# Mutating a nanobody against a Trichococcus NifU-domain protein

The target is the NIF system FeS cluster assembly NifU N-terminal domain-containing protein from Trichococcus.

Target sequence: MEKKDLELILANFGPKKEFIGDGYFRIRDKGNEHYEIAYLVSACCGTTNYFPQIAVHVEGDKVVPDSVLDLVSNPAKMLSYSPETSAVMEQELDKLCEKFLAVKNLKAGSTGTPD

Starting nanobody, numbered sequentially along the chain: EVQLVESGGGLVKPGGSLRLSCAASGFISSFAHLAWFRQAPGKEREFVSAILRSGLTLYARSVKGRFTISRDNAKNSLYLQMNSLRAEDTAVYYCAAILRGGPVRDPESYDYWGQGTLVTVSS

The predicted pose of the binder on its target:
Amino acid sequence: MEKKDLELILANFGPKKEFIGDGYFRIRDKGNEHYEIAYLVSACCGTTNYFPQIAVHVEGDKVVPDSVLDLVSNPAKMLSYSPETSAVMEQELDKLCEKFLAVKNLKAGSTGTPD
Amino acid sequence: EVQLVESGGGLVKPGGSLRLSCAASGFISSFAHLAWFRQAPGKEREFVSAILRSGLTLYARSVKGRFTISRDNAKNSLYLQMNSLRAEDTAVYYCAAILRGGPVRDPESYDYWGQGTLVTVSS
């Protein structure tokens, strides 16, 4: 995931979750170049579960995943960044990024202005 | 407490140019998004342009190619260069800031607002 995609998501989504299609989308700026990107789905009793939530930080032009929390898949995923988990976590982050961009018809690397 | 103060508004003929400035009392580098909005008489406040912390810029379709947003962190200032002005650009222009992110086109996302500066485009 590139920094440009993160900025596009930040300009088009907010810290309050937004229902689009069949799930909720949220992004939070945690300060110090740290962010939380979350897709949530309905669970029992009016609650929602992470599917997933990914904490990230920015290094240069790249967005690096710090943690992945998926409480919907079986088995559940609770990953922390390491040399052993980095490839899987980057794949999960790329998938989540694409989901955010697609649901509002945003193009990767664009200015964020819809046509 | 952050205060935003716009300046540089005035009267200009169609096809002319103006440069708006917004001085901040706090550090503008701390904001996720900085933006310009405008409000014409009898209309709702509308999005003009935004600049993100990364320097990525966004424009309303009506101003794209004519207006340029920029910032100077050392001078703690936000700018809007307005070229090829039209009568429809006549409005009060507001500078605004979002601390932690959110949709830039939604006025309700903004934590801080300036008082506005009037731009009149008339022959």

All structures and binding outcomes here are computational predictions, with no experimental measurements behind them.

## Design 1

In the binder, Ser54 of CDR2 hydrogen-bonds to target Glu7, while Val104 of CDR3 touches target Ala11 and pairs with its backbone. What follows from mutating serine 54 to tyrosine and valine 104 to isoleucine?

The result is a better predicted binder and becomes the current lead. Tyr54 reaches target Lys3, Glu7, Glu33, Tyr35 and Val58, hydrogen-bonding to Glu33 and Tyr35, while Ile104 keeps valine's contacts. Either larger side chain could be responsible.

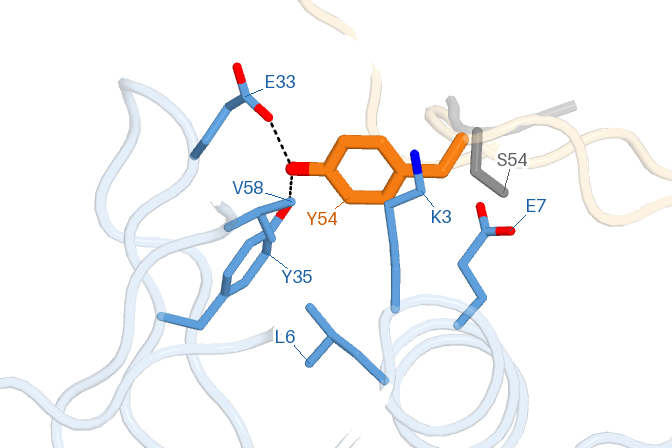
Serine 54 to tyrosine, old side chain gray and new one orange, with target Lys3, Glu7, Glu33, Tyr35 and Val58 in blue. The close-ups each come from a single predicted structure, whose polar contacts are dashed; the discussion ignores those that don't recur across predictions.

## Design 2

The backbone of binder Gly55 in CDR2 hydrogen-bonds to target Glu7. How does glycine 55 to tyrosine fare?

It is about level by the score, so glycine stays. The ring only grazes target Glu7 and seems to find little to bind.

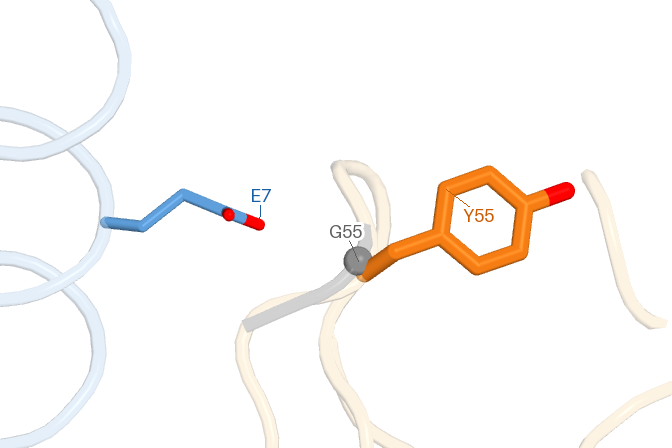
Glycine 55 to tyrosine, beside target Glu7.

## Design 3

Binder His33 in CDR1 rests against target Leu10 and hydrogen-bonds to its backbone. What does histidine 33 to tyrosine do?

Predicted binding hardly changes, and histidine is kept. Tyr33 makes only faint contact with target Leu10, and binder Ile104 loses its backbone bond to target Ala11. The contacts do not explain why these losses cost so little.

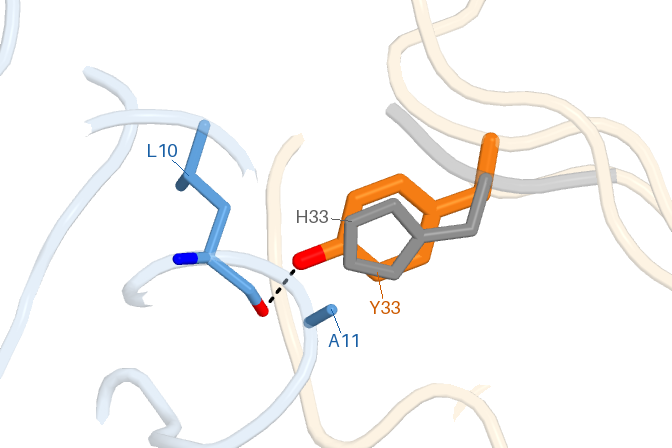
Histidine 33 to tyrosine, with target Leu10 and Ala11.

## Design 4

In CDR2, binder Leu56 lies against target Glu7, Leu8 and Thr111. What is the effect of mutating leucine 56 to isoleucine, its isomer?

This is a poorer predicted binder, so leucine remains. Ile56 keeps target Glu7 and picks up Lys4 but loses Leu8 and Thr111. Branching closer to the backbone probably fits this surface less well.

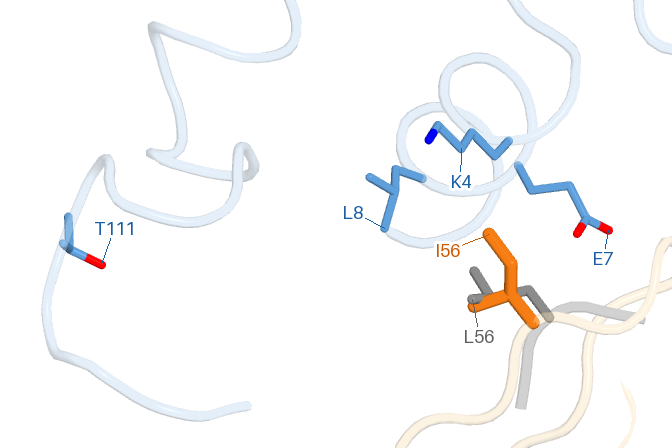
Leucine 56 to isoleucine, among target Lys4, Glu7, Leu8 and Thr111.

## Design 5

Binder Gly102 in CDR3 skims target Leu10, Ala11, Phe13 and Gly14. What comes of mutating glycine 102 to methionine?

The design roughly ties with the current lead and is set aside. Met102 contacts target Leu10 and Pro15, but binder His33 lets go of Leu10, so gains and losses may cancel.

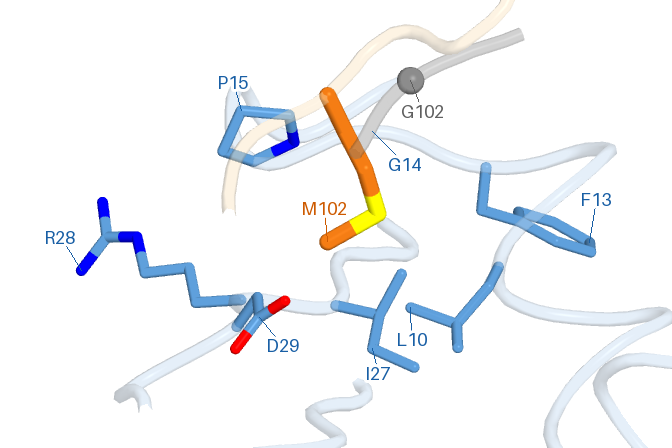
Glycine 102 to methionine, near target Leu10, Phe13, Gly14 and Pro15.

## Design 6

In the binder's CDR3, Pro103 brushes target residues Ala11 to Gly14, and Ile104 holds target Ala11. How do proline 103 to asparagine and isoleucine 104 to leucine fare together?

The pair is far inferior by the score and is dropped. No reliable binding arrangement emerges. Losing proline's rigidity or shifting the branch point at 104 could disturb the loop, but the two effects cannot be separated.

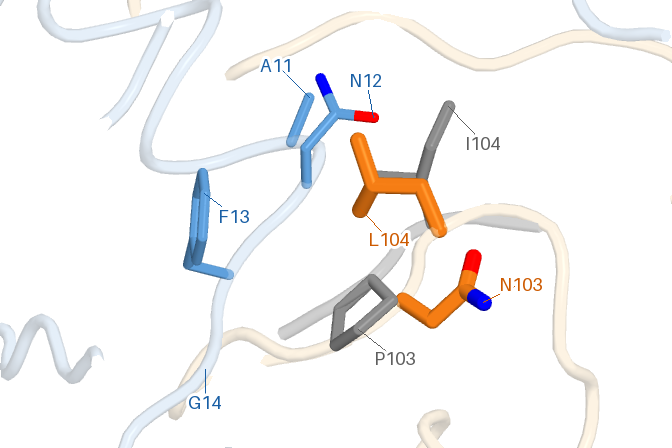
Proline 103 to asparagine and isoleucine 104 to leucine, overlaid on the current lead's pose by target Ala11 to Gly14.

## Design 7

Binder Pro103 lightly meets target Ala11 to Gly14, and its CDR3 neighbor Arg105 leans on target Pro114. What about proline 103 to tryptophan with arginine 105 to tyrosine?

A far poorer predicted binder results, and neither mutation is kept. The nanobody cannot be placed with confidence. Tryptophan may crowd the target loop, though the tyrosine could also contribute.

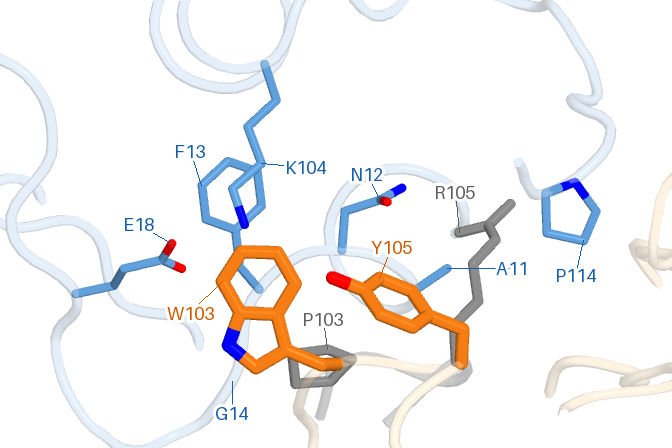
Proline 103 to tryptophan and arginine 105 to tyrosine, overlaid on the current lead's pose near target Asn12, Phe13 and Pro114.

## Design 8

Binder Leu56 still contacts target Glu7, Leu8 and Thr111. How does leucine 56 to aspartate compare?

By the score it is far inferior, with no dependable pose, and leucine stays. Aspartate would remove nonpolar contact and put a negative charge beside target Glu7. Together with the isoleucine result, this suggests that both shape and hydrophobicity matter here.

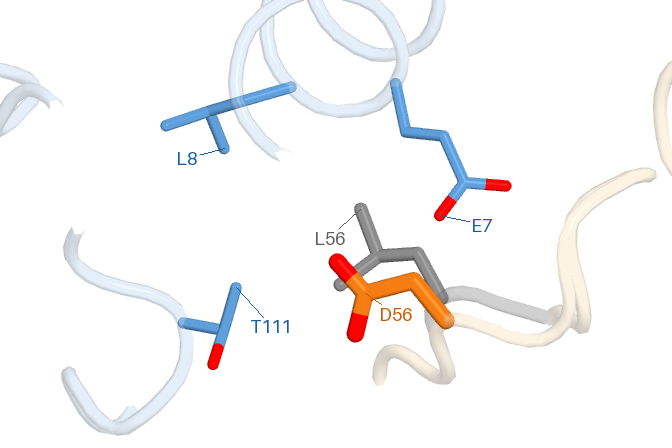
Leucine 56 to aspartate, with target Glu7, Leu8 and Thr111.

## Design 9

Binder Pro103 has only glancing contact with target Ala11 to Gly14. What happens with proline 103 to phenylalanine alone?

This is a far poorer predicted binder and is discarded. Its placement is uncertain, showing that a change at 103 is enough to upset the modelled complex. Proline's compact, rigid ring probably shapes CDR3, which would also fit the asparagine and tryptophan designs.

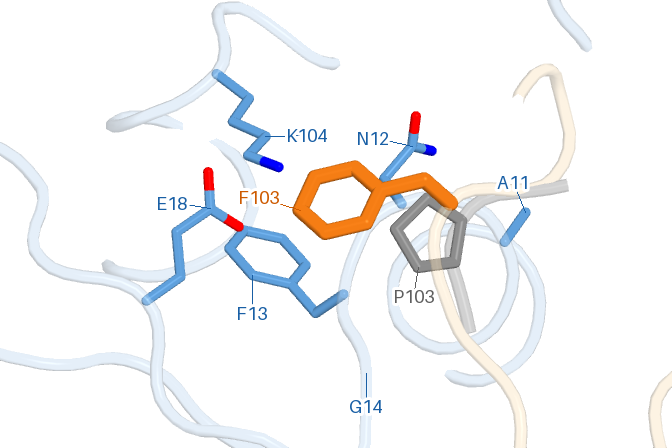
Proline 103 to phenylalanine, overlaid on the current lead's pose by target Ala11 to Gly14.

## Design 10

Binder Leu58 in CDR2 touches target Gly112. What does leucine 58 to phenylalanine bring?

The design is superior by the score and takes over as the current lead. Phe58 retains target Gly112 and adds Leu8 and Ala11. Its broad ring appears to bridge the nonpolar face of the target helix and the nearby loop.

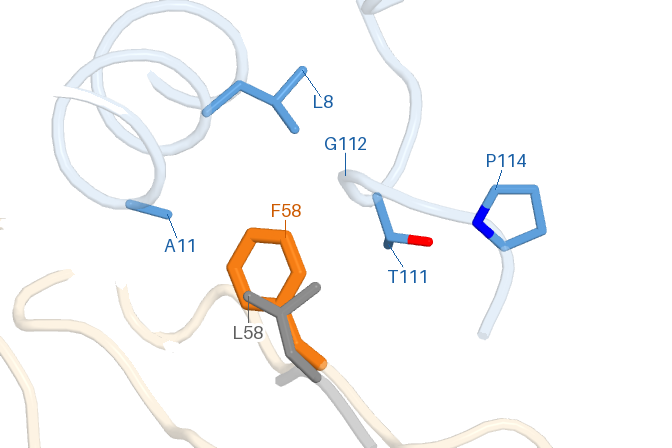
Leucine 58 to phenylalanine, with target Leu8, Ala11 and Gly112.

## Design 11

Binder His33 bonds to the backbone of target Leu10, while binder Tyr54 engages target Lys3, Glu7, Glu33, Tyr35 and Val58. Where do histidine 33 to asparagine and tyrosine 54 to serine take the design?

They make a far poorer predicted binder, and both are rejected. No convincing pose is found. Shortening both side chains may remove too much support along the target helix, but this pair cannot show which matters more.

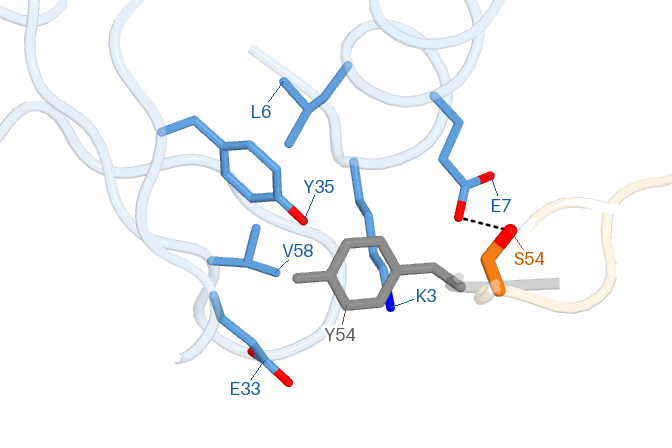
Tyrosine 54 to serine, one of the two mutations, with target Lys3, Glu7, Glu33 and Tyr35.

## Design 12

What if tyrosine 54 to serine is the only mutation, replacing the binder residue that meets target Lys3, Glu7, Glu33, Tyr35 and Val58?

Predicted binding is about the same, and the current lead keeps tyrosine. Ser54 contacts just target Glu7, with a hydrogen bond. Tyrosine's wider reach thus seems dispensable here. That points toward Ile104 for the gain in Design 1, although the background differs, and toward Asn33, alone or combined with serine, for the loss in Design 11.

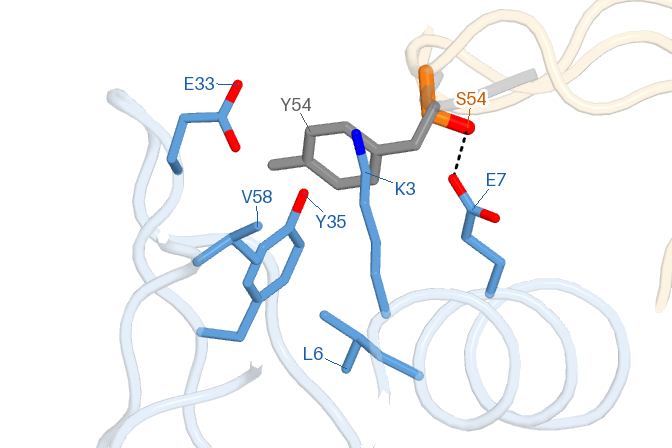
Tyrosine 54 to serine, with target Lys3, Glu7, Glu33, Tyr35 and Val58.

## Design 13

In the current lead, binder Arg105 hydrogen-bonds to the backbone of target Thr113. How does arginine 105 to phenylalanine turn out?

It is inferior by the score, so arginine is retained. Phe105 rests on target Pro114, but its side chain cannot donate a hydrogen bond. A flexible polar group may suit this target loop better than a ring.

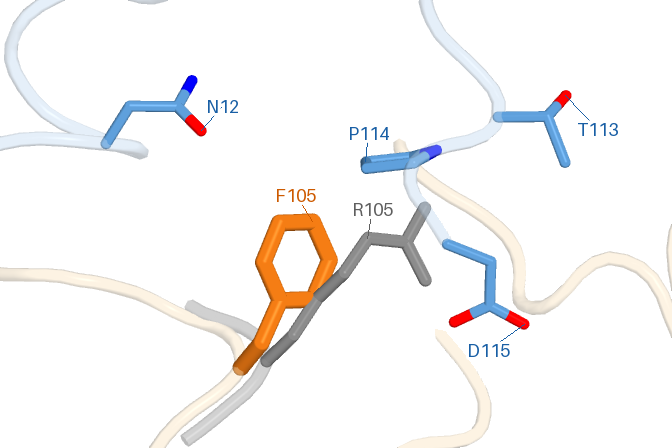
Arginine 105 to phenylalanine, near target Thr113, Pro114 and Asp115.

## Design 14

Binder Gly101 in CDR3 lies just within reach of target Leu10, Phe13 and Pro15. What follows from glycine 101 to arginine?

The mutant is a far poorer predicted binder and goes no further. It has no trustworthy pose to inspect. There may be no room for a long, charged side chain, or the loop may need glycine's backbone freedom.

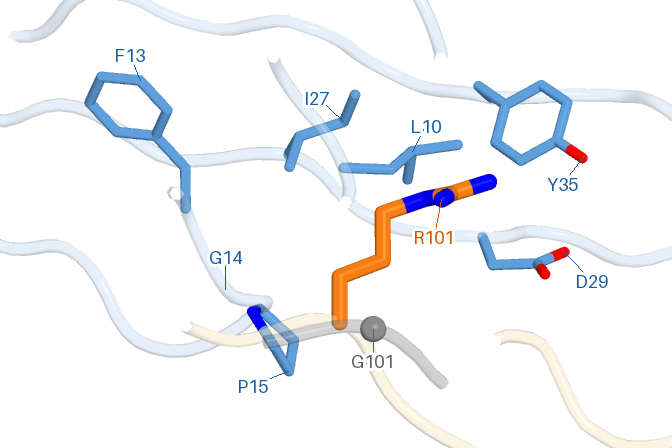
Glycine 101 to arginine, overlaid on the current lead's pose near target Leu10, Phe13, Pro15 and Asp29.

## Design 15

Binder Gly55 now only brushes target Glu7. Does glycine 55 to histidine make a difference?

By the score it makes essentially none, and the current lead stands. His55 also scarcely meets target Glu7. As with tyrosine, the side chain probably lies mostly outside the interface.

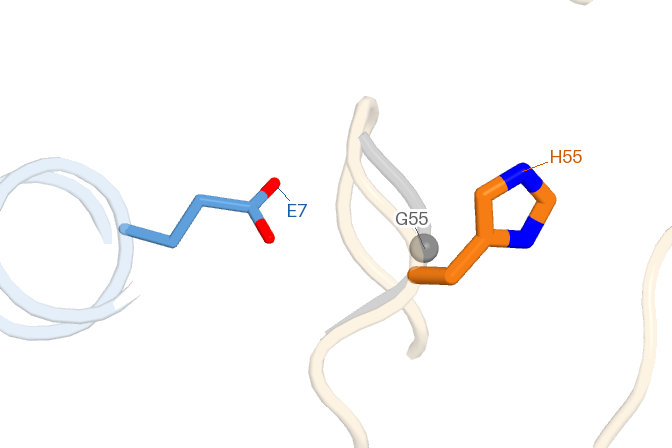
Glycine 55 to histidine, beside target Glu7.

## Design 16

Binder Ile104 sits against target Ala11, their backbones joined by a hydrogen bond. What does isoleucine 104 to alanine do?

It gives a poorer predicted binder, so isoleucine stays. Ala104 keeps both interactions, leaving no obvious explanation in the contacts. The larger, branched side chain may bury more surface or steady CDR3.

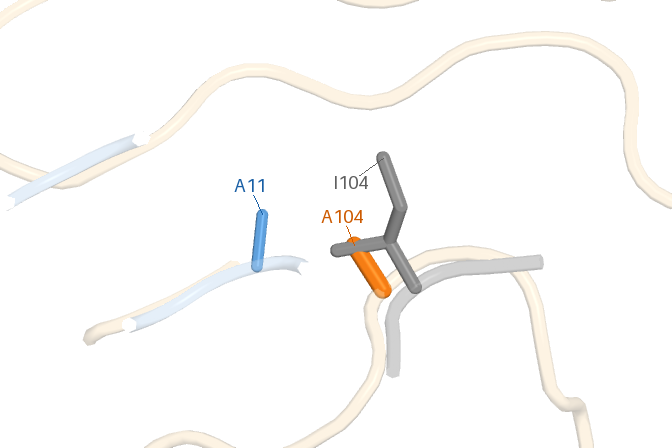
Isoleucine 104 to alanine, against target Ala11.

## Design 17

Binder Ile98, early in CDR3, has no lasting contact with the target. What comes of isoleucine 98 to threonine?

A better predicted binder emerges and becomes the current lead. Thr98 has no lasting contact either. Elsewhere, binder Leu52 gains target Leu10 and binder Pro103 gains target Phe13, while binder Arg53 loses its bond to target Tyr35 and binder Tyr54 its packing against target Glu33. The benefit is presumably indirect, perhaps through how the loops settle.

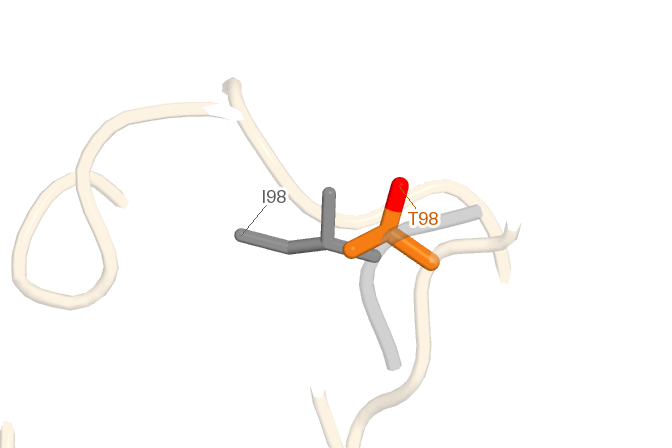
Isoleucine 98 to threonine, with no target residue close enough to draw.

## Design 18

Binder Arg53 in CDR2 forms a salt bridge with target Asp29 and bonds through its backbone to target Glu7, while binder Ile104 holds target Ala11. How do arginine 53 to proline and isoleucine 104 to leucine fare?

The combination is far inferior by the score and is not kept. The complex cannot be modelled confidently. Proline lacks both the positive charge and a backbone hydrogen-bond donor, a plausible cause. However, Leu104 also appears in Design 6 and could contribute to both losses.

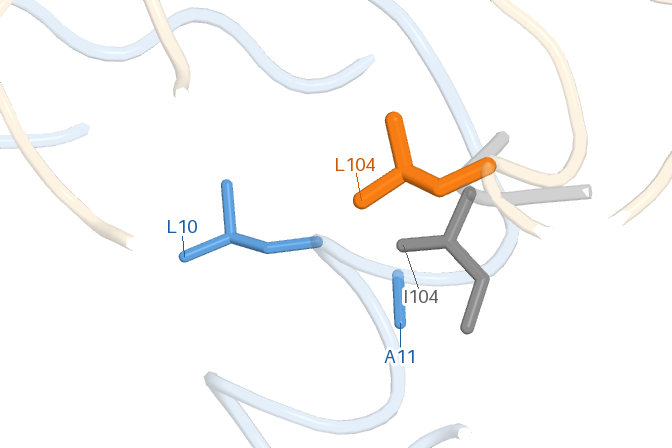
Isoleucine 104 to leucine, one of the two mutations, with target Leu10 and Ala11.

## Design 19

Binder Ala32 in CDR1 makes slight contact with target Asp29. What is the effect of alanine 32 to leucine?

This design is superior by the score and becomes the current lead. Leu32 settles against target Leu10, and binder Arg53 regains its hydrogen bond to target Tyr35. Burying nonpolar surface between the two leucines is a likely reason.

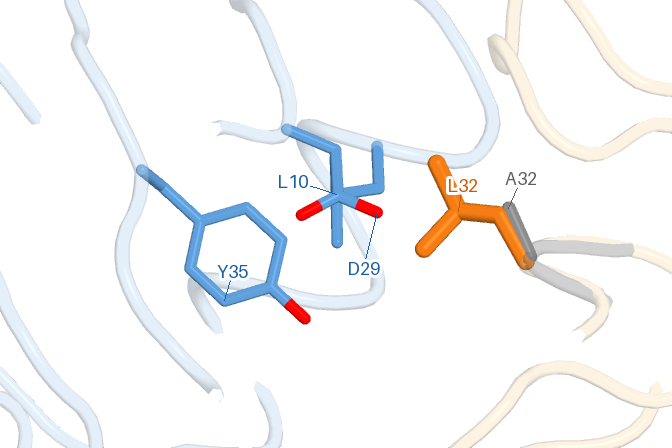
Alanine 32 to leucine, with target Leu10, Asp29 and Tyr35.

## What the predictions favor

Design 19 is the best overall, a far better predicted binder than the starting nanobody, with a confidently modelled interface. It carries alanine 32 to leucine, serine 54 to tyrosine, leucine 58 to phenylalanine, isoleucine 98 to threonine and valine 104 to isoleucine.

Final sequence: EVQLVESGGGLVKPGGSLRLSCAASGFISSFLHLAWFRQAPGKEREFVSAILRYGLTFYARSVKGRFTISRDNAKNSLYLQMNSLRAEDTAVYYCAATLRGGPIRDPESYDYWGQGTLVTVSS

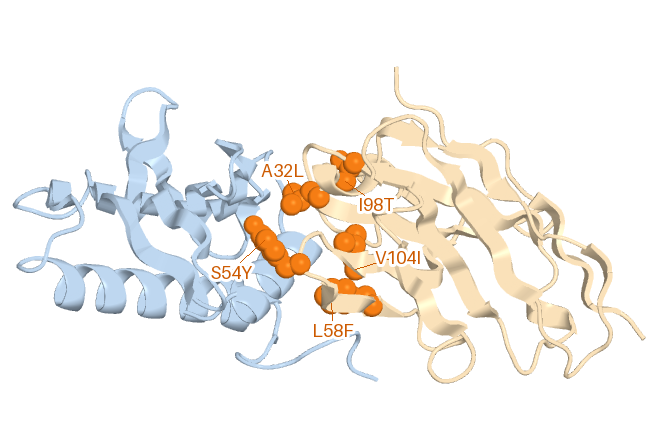
The whole final complex, with the target pale blue, the binder pale orange and side chains that differ from the start as orange spheres.

The predictions favor a binder that covers the target helix at Glu7, Leu8, Leu10 and Ala11 with well-fitted nonpolar side chains. On the binder, that means leucines at 32, 52 and 56, phenylalanine at 58, and isoleucine at 104, whose backbone pairs with target Ala11.

Polar contacts surround this patch. Binder His33 bonds to the backbone of target Leu10, binder Arg53 pairs with target Asp29 and Tyr35, and binder Tyr59 and Arg61 reach target Thr113 and Asp115, respectively, although none of these bonds is shown to be essential by itself. In the binder's CDR3, the predictions prefer threonine at 98, glycine at 101, proline at 103 and arginine at 105.

The binder tolerates tyrosine at 33, serine or tyrosine at 54, tyrosine or histidine at 55 and methionine at 102. The predictions argue against aspartate or isoleucine at 56, arginine at 101, alanine at 104 and phenylalanine at 103 or 105. Asparagine at 33, proline at 53 and leucine at 104 also call for caution, though each is seen only alongside another mutation.